Fitting a minibinder to a BlaI/MecI/CopY family regulator

How can a small protein cover a long, oily surface while accommodating the charges around it? That is the problem posed by this BlaI/MecI/CopY family transcriptional regulator from Clostridia. Its largely helical site presents valines, leucines and phenylalanine, with lysines in one region and acidic side chains in another. The binder meets it with two helices in a chain of 65 residues.

Target sequence: MSTENINIGEAELEIMKVVWKAKKPIGSSEIGKAVEHHGWKRTTIATFLVRLVEKGALASEKRGKSLYYTPLISAVAYKKAQVKNLVKTVFDGSAKDLVASLFEEKALTEDDIQELKAIFGDEEES

Starting binder sequence: PSPADRARAAGLLKEFLRKHREYSRALRAAEELGTDRSLRRFDRAAAEIFRAYNALHGQLRYIMQ

Predicted starting complex, target first:
Amino acid sequence: MSTENINIGEAELEIMKVVWKAKKPIGSSEIGKAVEHHGWKRTTIATFLVRLVEKGALASEKRGKSLYYTPLISAVAYKKAQVKNLVKTVFDGSAKDLVASLFEEKALTEDDIQELKAIFGDEEES
Amino acid sequence: PSPADRARAAGLLKEFLRKHREYSRALRAAEELGTDRSLRRFDRAAAEIFRAYNALHGQLRYIMQ
Repeated sequence: MSTENINIGEAELEIMKVVWKAKKPIGSSEIGKAVEHHGWKRTTIATFLVRLVEKGALASEKRGKSLYYTPLISAVAYKKAQVKNLVKTVFDGSAKDLVASLFEEKALTEDDIQELKAIFGDEEES
Repeated sequence: PSPADRARAAGLLKEFLRKHREYSRALRAAEELGTDRSLRRFDRAAAEIFRAYNALHGQLRYIMQ
């Protein structure tokens, strides 16, 4: 699975934040304690962990009778992908027409246009 | 779109470009250093570019509806 396309739901992201903060493998019991303020049942937390492993966001390892988790994507990599996807999905062809007209009116400089081209080029790498 | 709407779009676009520059610098620093300070800078820059982008996108959609 590509790290750029991992879809982490809002509740699942709360689990990921705990795992990222741990900076070492963390067991399901400690994860549950860290998110207890959400009021989720133990089975709900287990479901989130299974989904995150299936999505490729976490790796699990059995240590004795317990499962321990490590992140397969960093918080930085996740946020980088979120910003890239936002820019990619919202700048469509009609936005390009408006940008061109703003340049013709001299509301944008050539330097502004070059920066936009660099950003759009990054969007097209995927 | 009115001249005022277009001027607002241009201003928001320039703000987005400025925030994208800081975001790019903060991202590079976070990837190279990995310190708590560099990660906090990246978190702030990501939040700021996200807000700048949403403001710009909202204005663009308003103009082109």

All structures and binding outcomes here are computed predictions, not measurements. Each trial makes one or more replacements in the incumbent, the best binder so far, and is compared with it.

Trial 1. Does binding rise after p.Leu27Asp + p.Phe42Val?

Prediction: No, it falls sharply. In the incumbent, Leu27 lies against target Lys80, and Phe42 against target Val76 and Lys79. The variant cannot be placed reliably, so its contacts are unknown. Lost nonpolar bulk is a plausible cause, though neither replacement is tested alone.

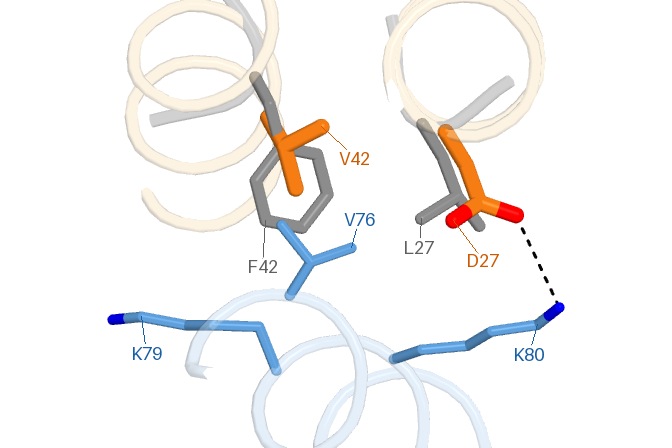
The p.Leu27Asp + p.Phe42Val sites, with old side chains gray, new ones orange, and target Val76, Lys79 and Lys80 blue. Each close-up shows one of several predicted models, with close polar atoms joined by dashes; the text follows the consensus of the predictions, so the two can differ.

Trial 2. Could p.Arg6Met give the binder a tighter hold?

Prediction: No, the hold stays similar, and the incumbent remains. On helix 1, Arg6 hydrogen-bonds to target Ser101 and forms a salt bridge with Glu105. Methionine instead touches target Leu98 and Leu102, apparently an even exchange of polar for nonpolar contact.

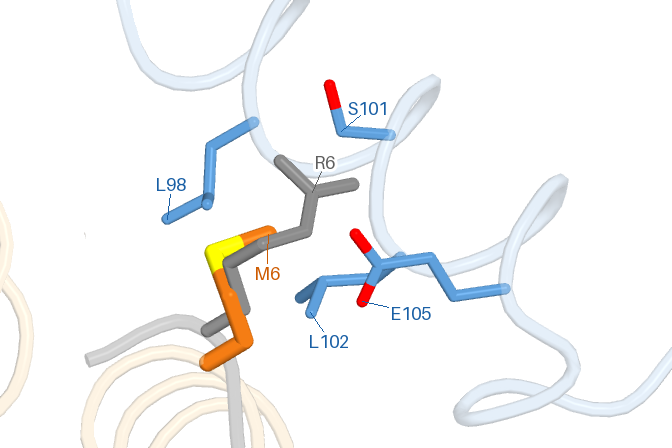
The p.Arg6Met site with target Leu98, Ser101, Leu102 and Glu105.

Trial 3. Is p.Glu31Leu enhancing, neutral or detrimental for affinity?

Prediction: Detrimental. Leucine reaches target Val76 but gives up the glutamate's salt bridge to target Lys80. The charge pair seems worth more than the added packing.

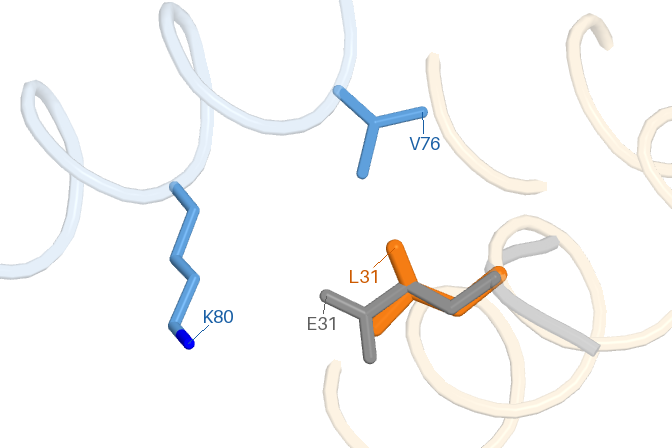
The p.Glu31Leu site with target Val76 and Lys80.

Trial 4. Is p.Leu60Phe likely to strengthen binding?

Prediction: Yes, likely. On helix 2, Leu60 touches target Phe91 and Leu98, whereas phenylalanine spans target Ala95, Leu98 and Val99. The larger ring probably fills this hydrophobic patch better. The variant becomes the incumbent.

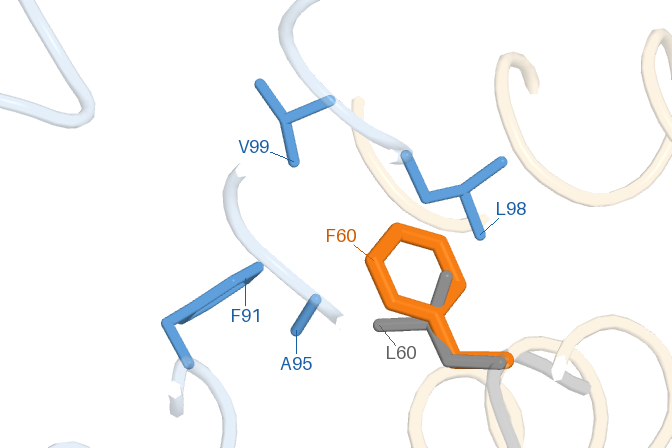
The p.Leu60Phe site with target Phe91, Ala95, Leu98 and Val99.

Trial 5. Where does p.His20Leu stand relative to the incumbent in binding?

Prediction: Behind it. Leucine keeps the histidine's contact with target Ile119 and adds Val87, but binder Leu13 and Leu17 lose touch with target Leu116 and Glu115, respectively. Disturbance along helix 1 may outweigh the local gain.

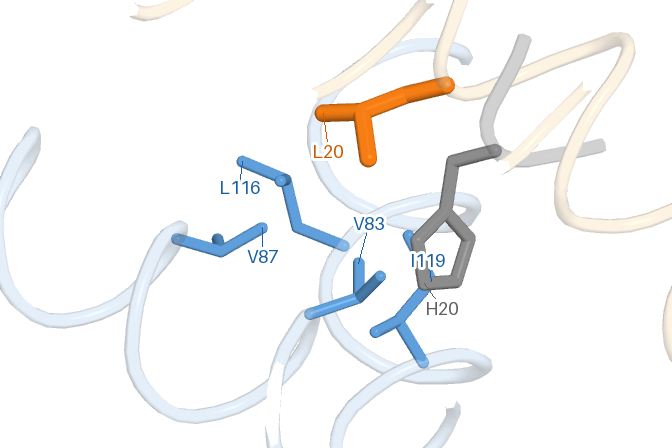
The p.His20Leu site with target Val83, Val87, Leu116 and Ile119.

Trial 6. Is the effect of p.Leu27Val + p.Phe42Glu on affinity positive, negative or null?

Prediction: Strongly negative. Val27 still meets target Lys80. Glu42 forms a salt bridge with target Lys79 but lacks the ring's contact with Val76. A new charge pair apparently cannot make up for reduced hydrophobic bulk at these positions.

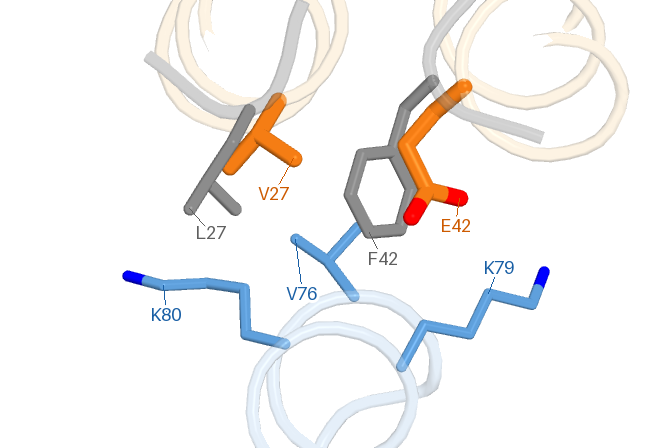
The p.Leu27Val + p.Phe42Glu sites with target Val76, Lys79 and Lys80.

Trial 7. Does binding rise after p.Leu13Arg?

Prediction: No, it drops steeply. Binder Leu13 nestles among target Phe91, Leu108 and Leu116. With arginine, no dependable bound arrangement emerges, probably because burying a charge in this oily cluster is costly.

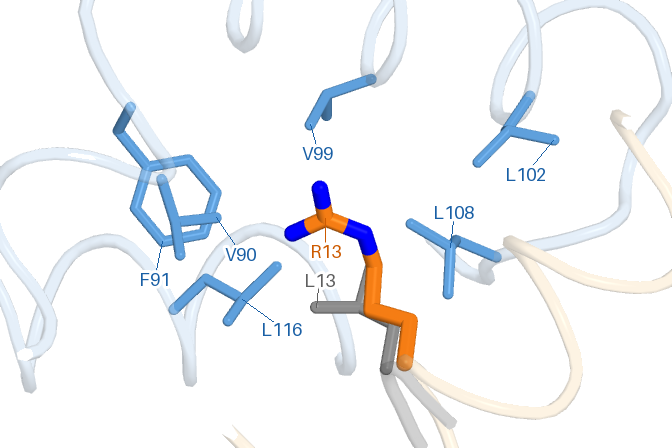
The p.Leu13Arg site with target residues including Phe91, Leu108 and Leu116.

Trial 8. Could p.Phe16Glu + p.Leu56Phe tighten the binder's hold?

Prediction: No, the hold loosens. Phe16 rests on target Val87, while glutamate finds no lasting partner. Phe56 meets target Val90, which leucine only grazes, but binder Leu13 parts from target Leu108 and Leu116. Poorer packing along helix 1 may be responsible.

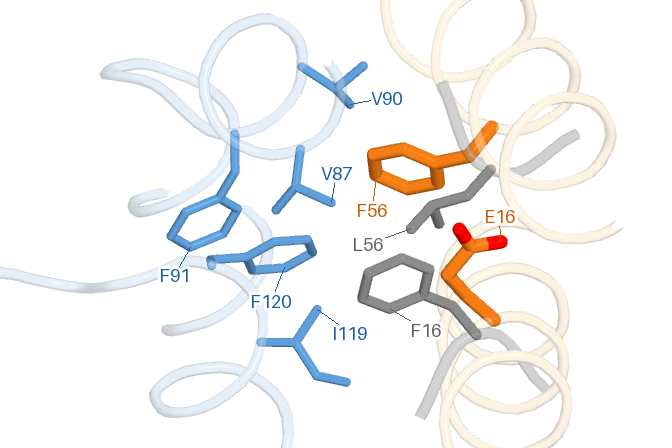
The p.Phe16Glu + p.Leu56Phe sites with target residues including Val87, Val90 and Phe91.

Trial 9. How does p.Ala10Tyr + p.His20Leu rate for affinity: enhancing, neutral or detrimental?

Prediction: Detrimental. Where alanine scarcely reaches, Tyr10 contacts target Leu102 and Lys106 and hydrogen-bonds to the Ala107 backbone. Leu20 again adds target Val87, while binder Leu13 loses packing. The tyrosine apparently fails to rescue a replacement already unfavorable alone.

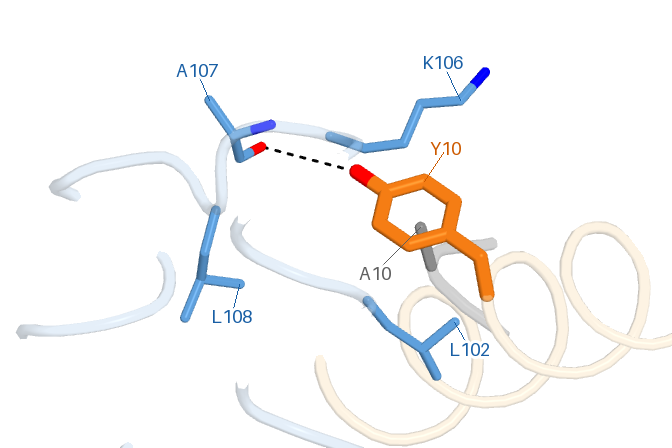
The p.Ala10Tyr site with target Leu102, Lys106, Ala107 and Leu108.

Trial 10. Is p.Ala30Phe + p.Ala46Val likely to strengthen binding?

Prediction: Yes, likely. Both alanines offer little contact. Phe30 on helix 1 now settles against target Val76, and Val46 on helix 2 against target Lys79 and Val83, presumably filling vacant space. Both replacements are carried forward.

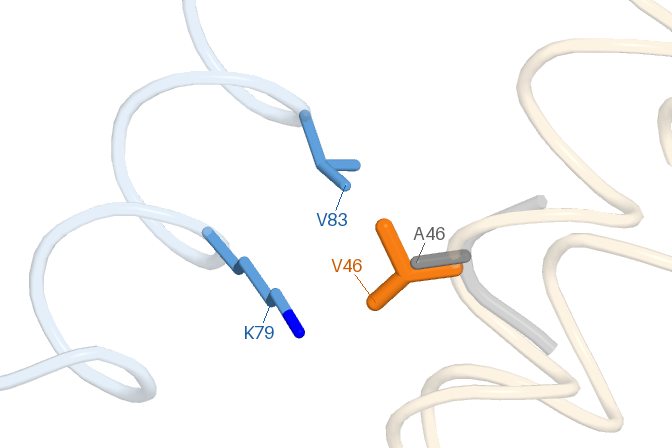
The p.Ala46Val site with target Lys79 and Val83.

Trial 11. Where does p.Leu17Lys + p.Ile63Trp stand against the incumbent in binding?

Prediction: Behind it. Lys17 forms salt bridges with target Asp112 and Glu115 but loses the leucine's contact with Leu116. Trp63, like isoleucine, touches target Leu98, while binder Phe60 and Met64 shed some packing. Either replacement could be responsible.

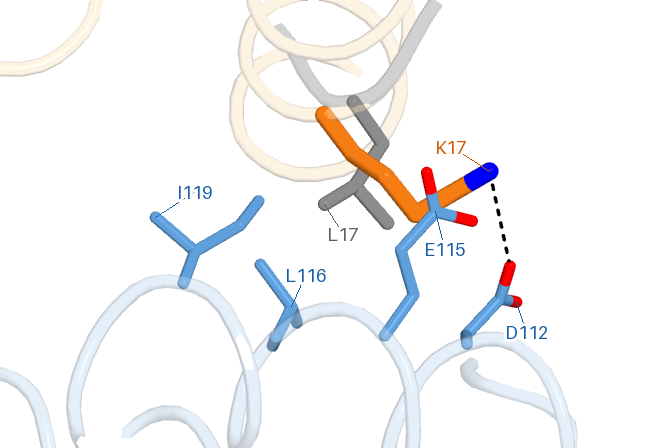
The p.Leu17Lys site with target Asp112, Glu115, Leu116 and Ile119.

Trial 12. Is the effect of p.Arg6Met + p.Val46Ala on affinity positive, negative or null?

Prediction: Negative. Met6 again trades polar bonds for nonpolar contact. Ala46 loses target Val83 and only brushes Lys79. Since p.Arg6Met is roughly neutral in the starting binder, removing the valine is the likelier cause.

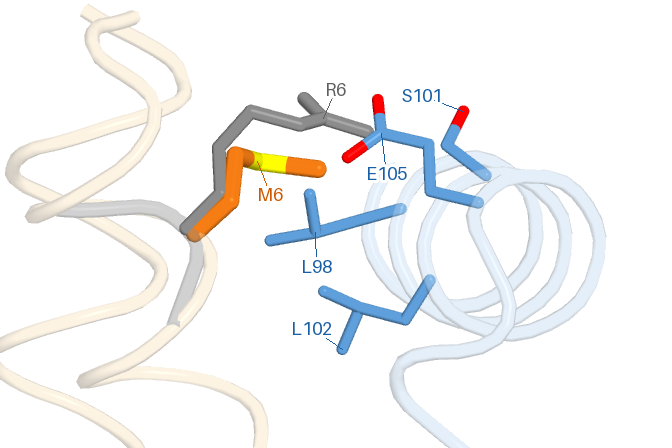
The p.Arg6Met site with target Leu98, Ser101, Leu102 and Glu105.

Trial 13. Does binding rise after p.Leu17Met + p.Tyr53Gly?

Prediction: Yes, it rises. Met17 keeps the leucine's contacts with target Asp112, Glu115 and Leu116 and adds Ile119. Gly53 largely surrenders the tyrosine's packing against target Leu86 and Val90, yet binder His57 and Phe60 now reach that valine. Methionine's reach, the room left by tyrosine, or both may help. Both replacements enter the incumbent.

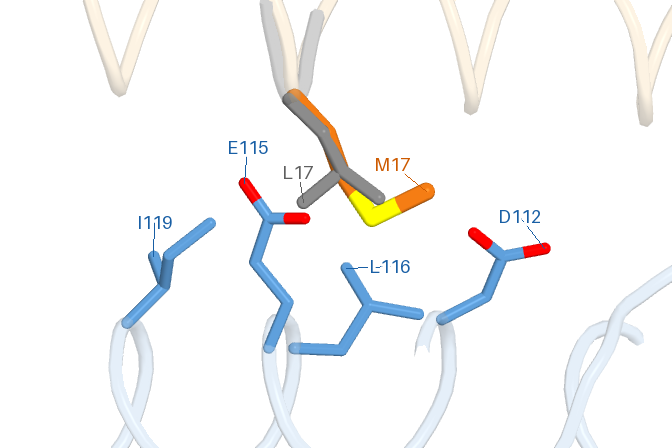
The p.Leu17Met site with target Asp112, Glu115, Leu116 and Ile119.

Trial 14. Could p.Asp43Asn give the binder a tighter hold?

Prediction: No, the hold stays similar. A hydrogen bond to target Lys79 takes the place of a salt bridge, suggesting that this binder charge is dispensable. The incumbent keeps Asp43.

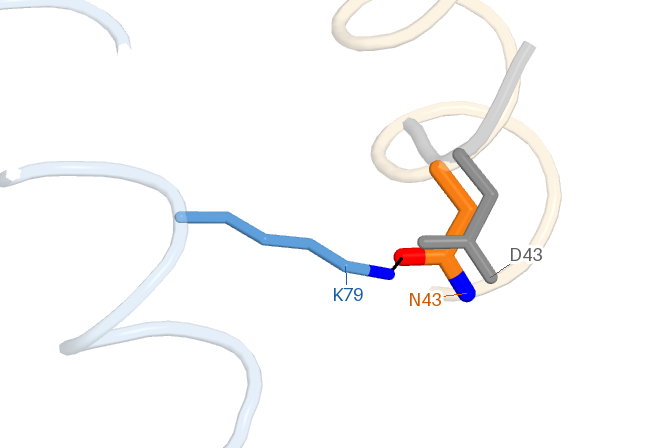
The p.Asp43Asn site with target Lys79.

Trial 15. Is p.Ile49Leu + p.Met64Gln enhancing, neutral or detrimental for affinity?

Prediction: Neutral. Leu49 preserves the contact with target Val83. Gln64 loses target Ala95 but stays against Ser94 and hydrogen-bonds to its backbone, which may compensate. Neither replacement is kept.

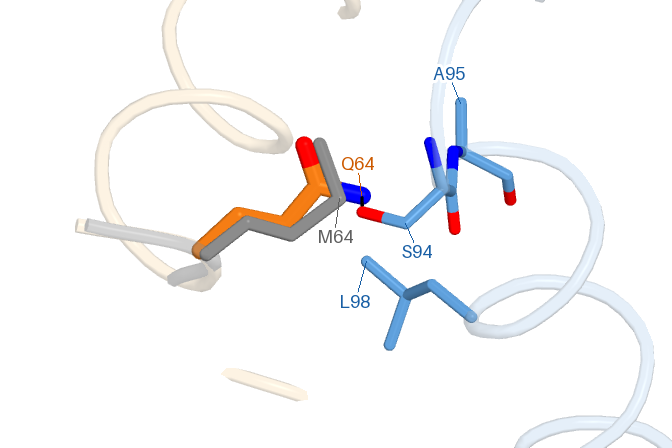
The p.Met64Gln site with target Ser94, Ala95 and Leu98.

Trial 16. Is p.Tyr23Val + p.Phe60Gln likely to strengthen binding?

Prediction: No, it probably weakens it. Val23 hardly reaches target Val83, where tyrosine rests. Phe60 covers target Val90, Phe91, Ala95 and Leu98, of which glutamine retains only Leu98. Losing either ring could explain the decline.

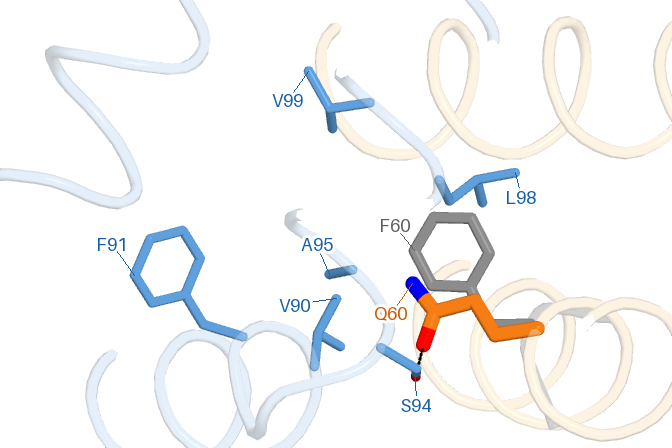
The p.Phe60Gln site with target residues including Val90, Phe91, Ala95 and Leu98.

Trial 17. Where does p.Phe50Leu + p.Gly53Asp stand relative to the incumbent in binding?

Prediction: Level with it, so neither is kept. Leu50 retains target Leu86 but loses the ring's contacts with Gln82 and Val83. Asp53 leans on target Leu86 more than glycine does, and binder Lys14 gains a salt bridge with target Asp112. Gains and losses may cancel.

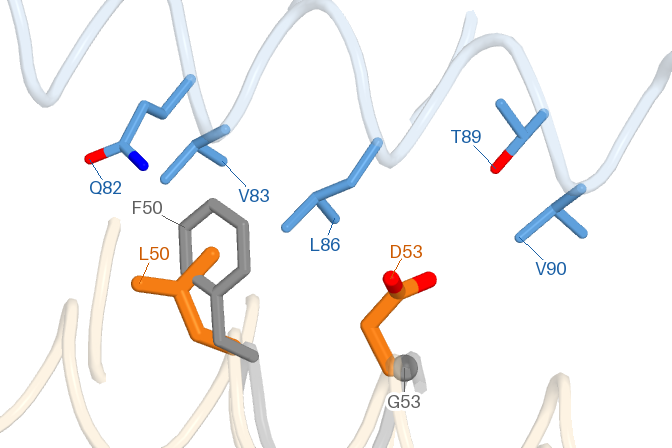
The p.Phe50Leu + p.Gly53Asp sites with target residues including Gln82, Val83 and Leu86.

Trial 18. Is the effect of p.Leu13Val + p.His20Phe on affinity positive, negative or null?

Prediction: Null, and the incumbent stays. Val13 keeps target Leu108 and Leu116 while losing Phe91 and Val99. Phe20, like histidine, lies against target Ile119. The contacts do not clearly explain why the lost packing costs so little.

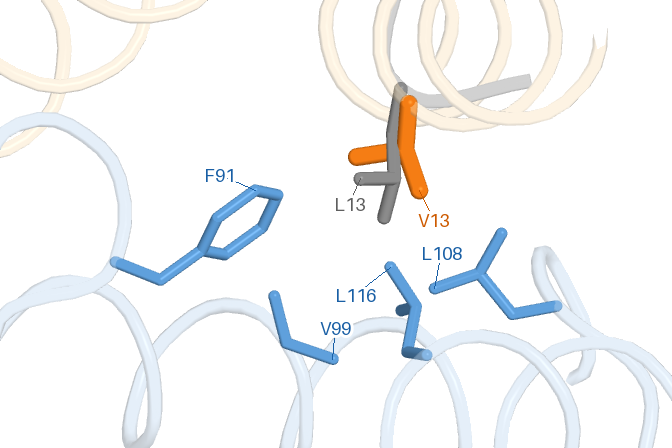
The p.Leu13Val site with target Phe91, Val99, Leu108 and Leu116.

The best design overall comes from trial 13 and carries p.Leu17Met + p.Ala30Phe + p.Ala46Val + p.Tyr53Gly + p.Leu60Phe. It is predicted to bind far better than the start, with a confidently modelled interface.

Final binder sequence: PSPADRARAAGLLKEFMRKHREYSRALRAFEELGTDRSLRRFDRAVAEIFRAGNALHGQFRYIMQ

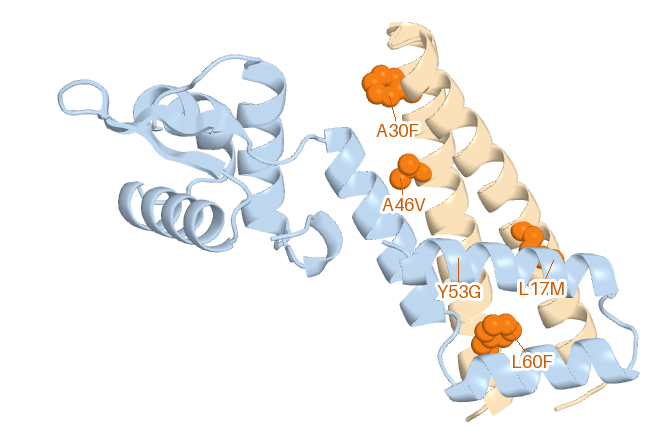
The final complex, with the target pale blue, the binder pale orange, and side chains that differ from the start as orange spheres.

What does this target want from a binder? The predictions favor well-fitted hydrophobic side chains on both helices. Binder position 13 suits an aliphatic residue against target Leu108 and Leu116, with binder Phe16 and Met17 extending the cover to target Phe91 and Ile119. Position 60 favors phenylalanine over leucine near target Ala95 and Leu98. Binder Tyr23, Leu27, Phe30, Phe42 and Val46 supply bulk along the target stretch from Val76 to Val83, though all are tested only in pairs. Size is not needed everywhere: the best design has glycine at 53.

Among polar contacts, the predictions favor keeping binder Glu31 opposite target Lys80, while the charges at binder positions 6 and 43 appear replaceable. They argue against arginine at 13 and leucine at 20 and, less directly, against trading nonpolar packing for charge at 16, 17, 27 or 42, even where a salt bridge results.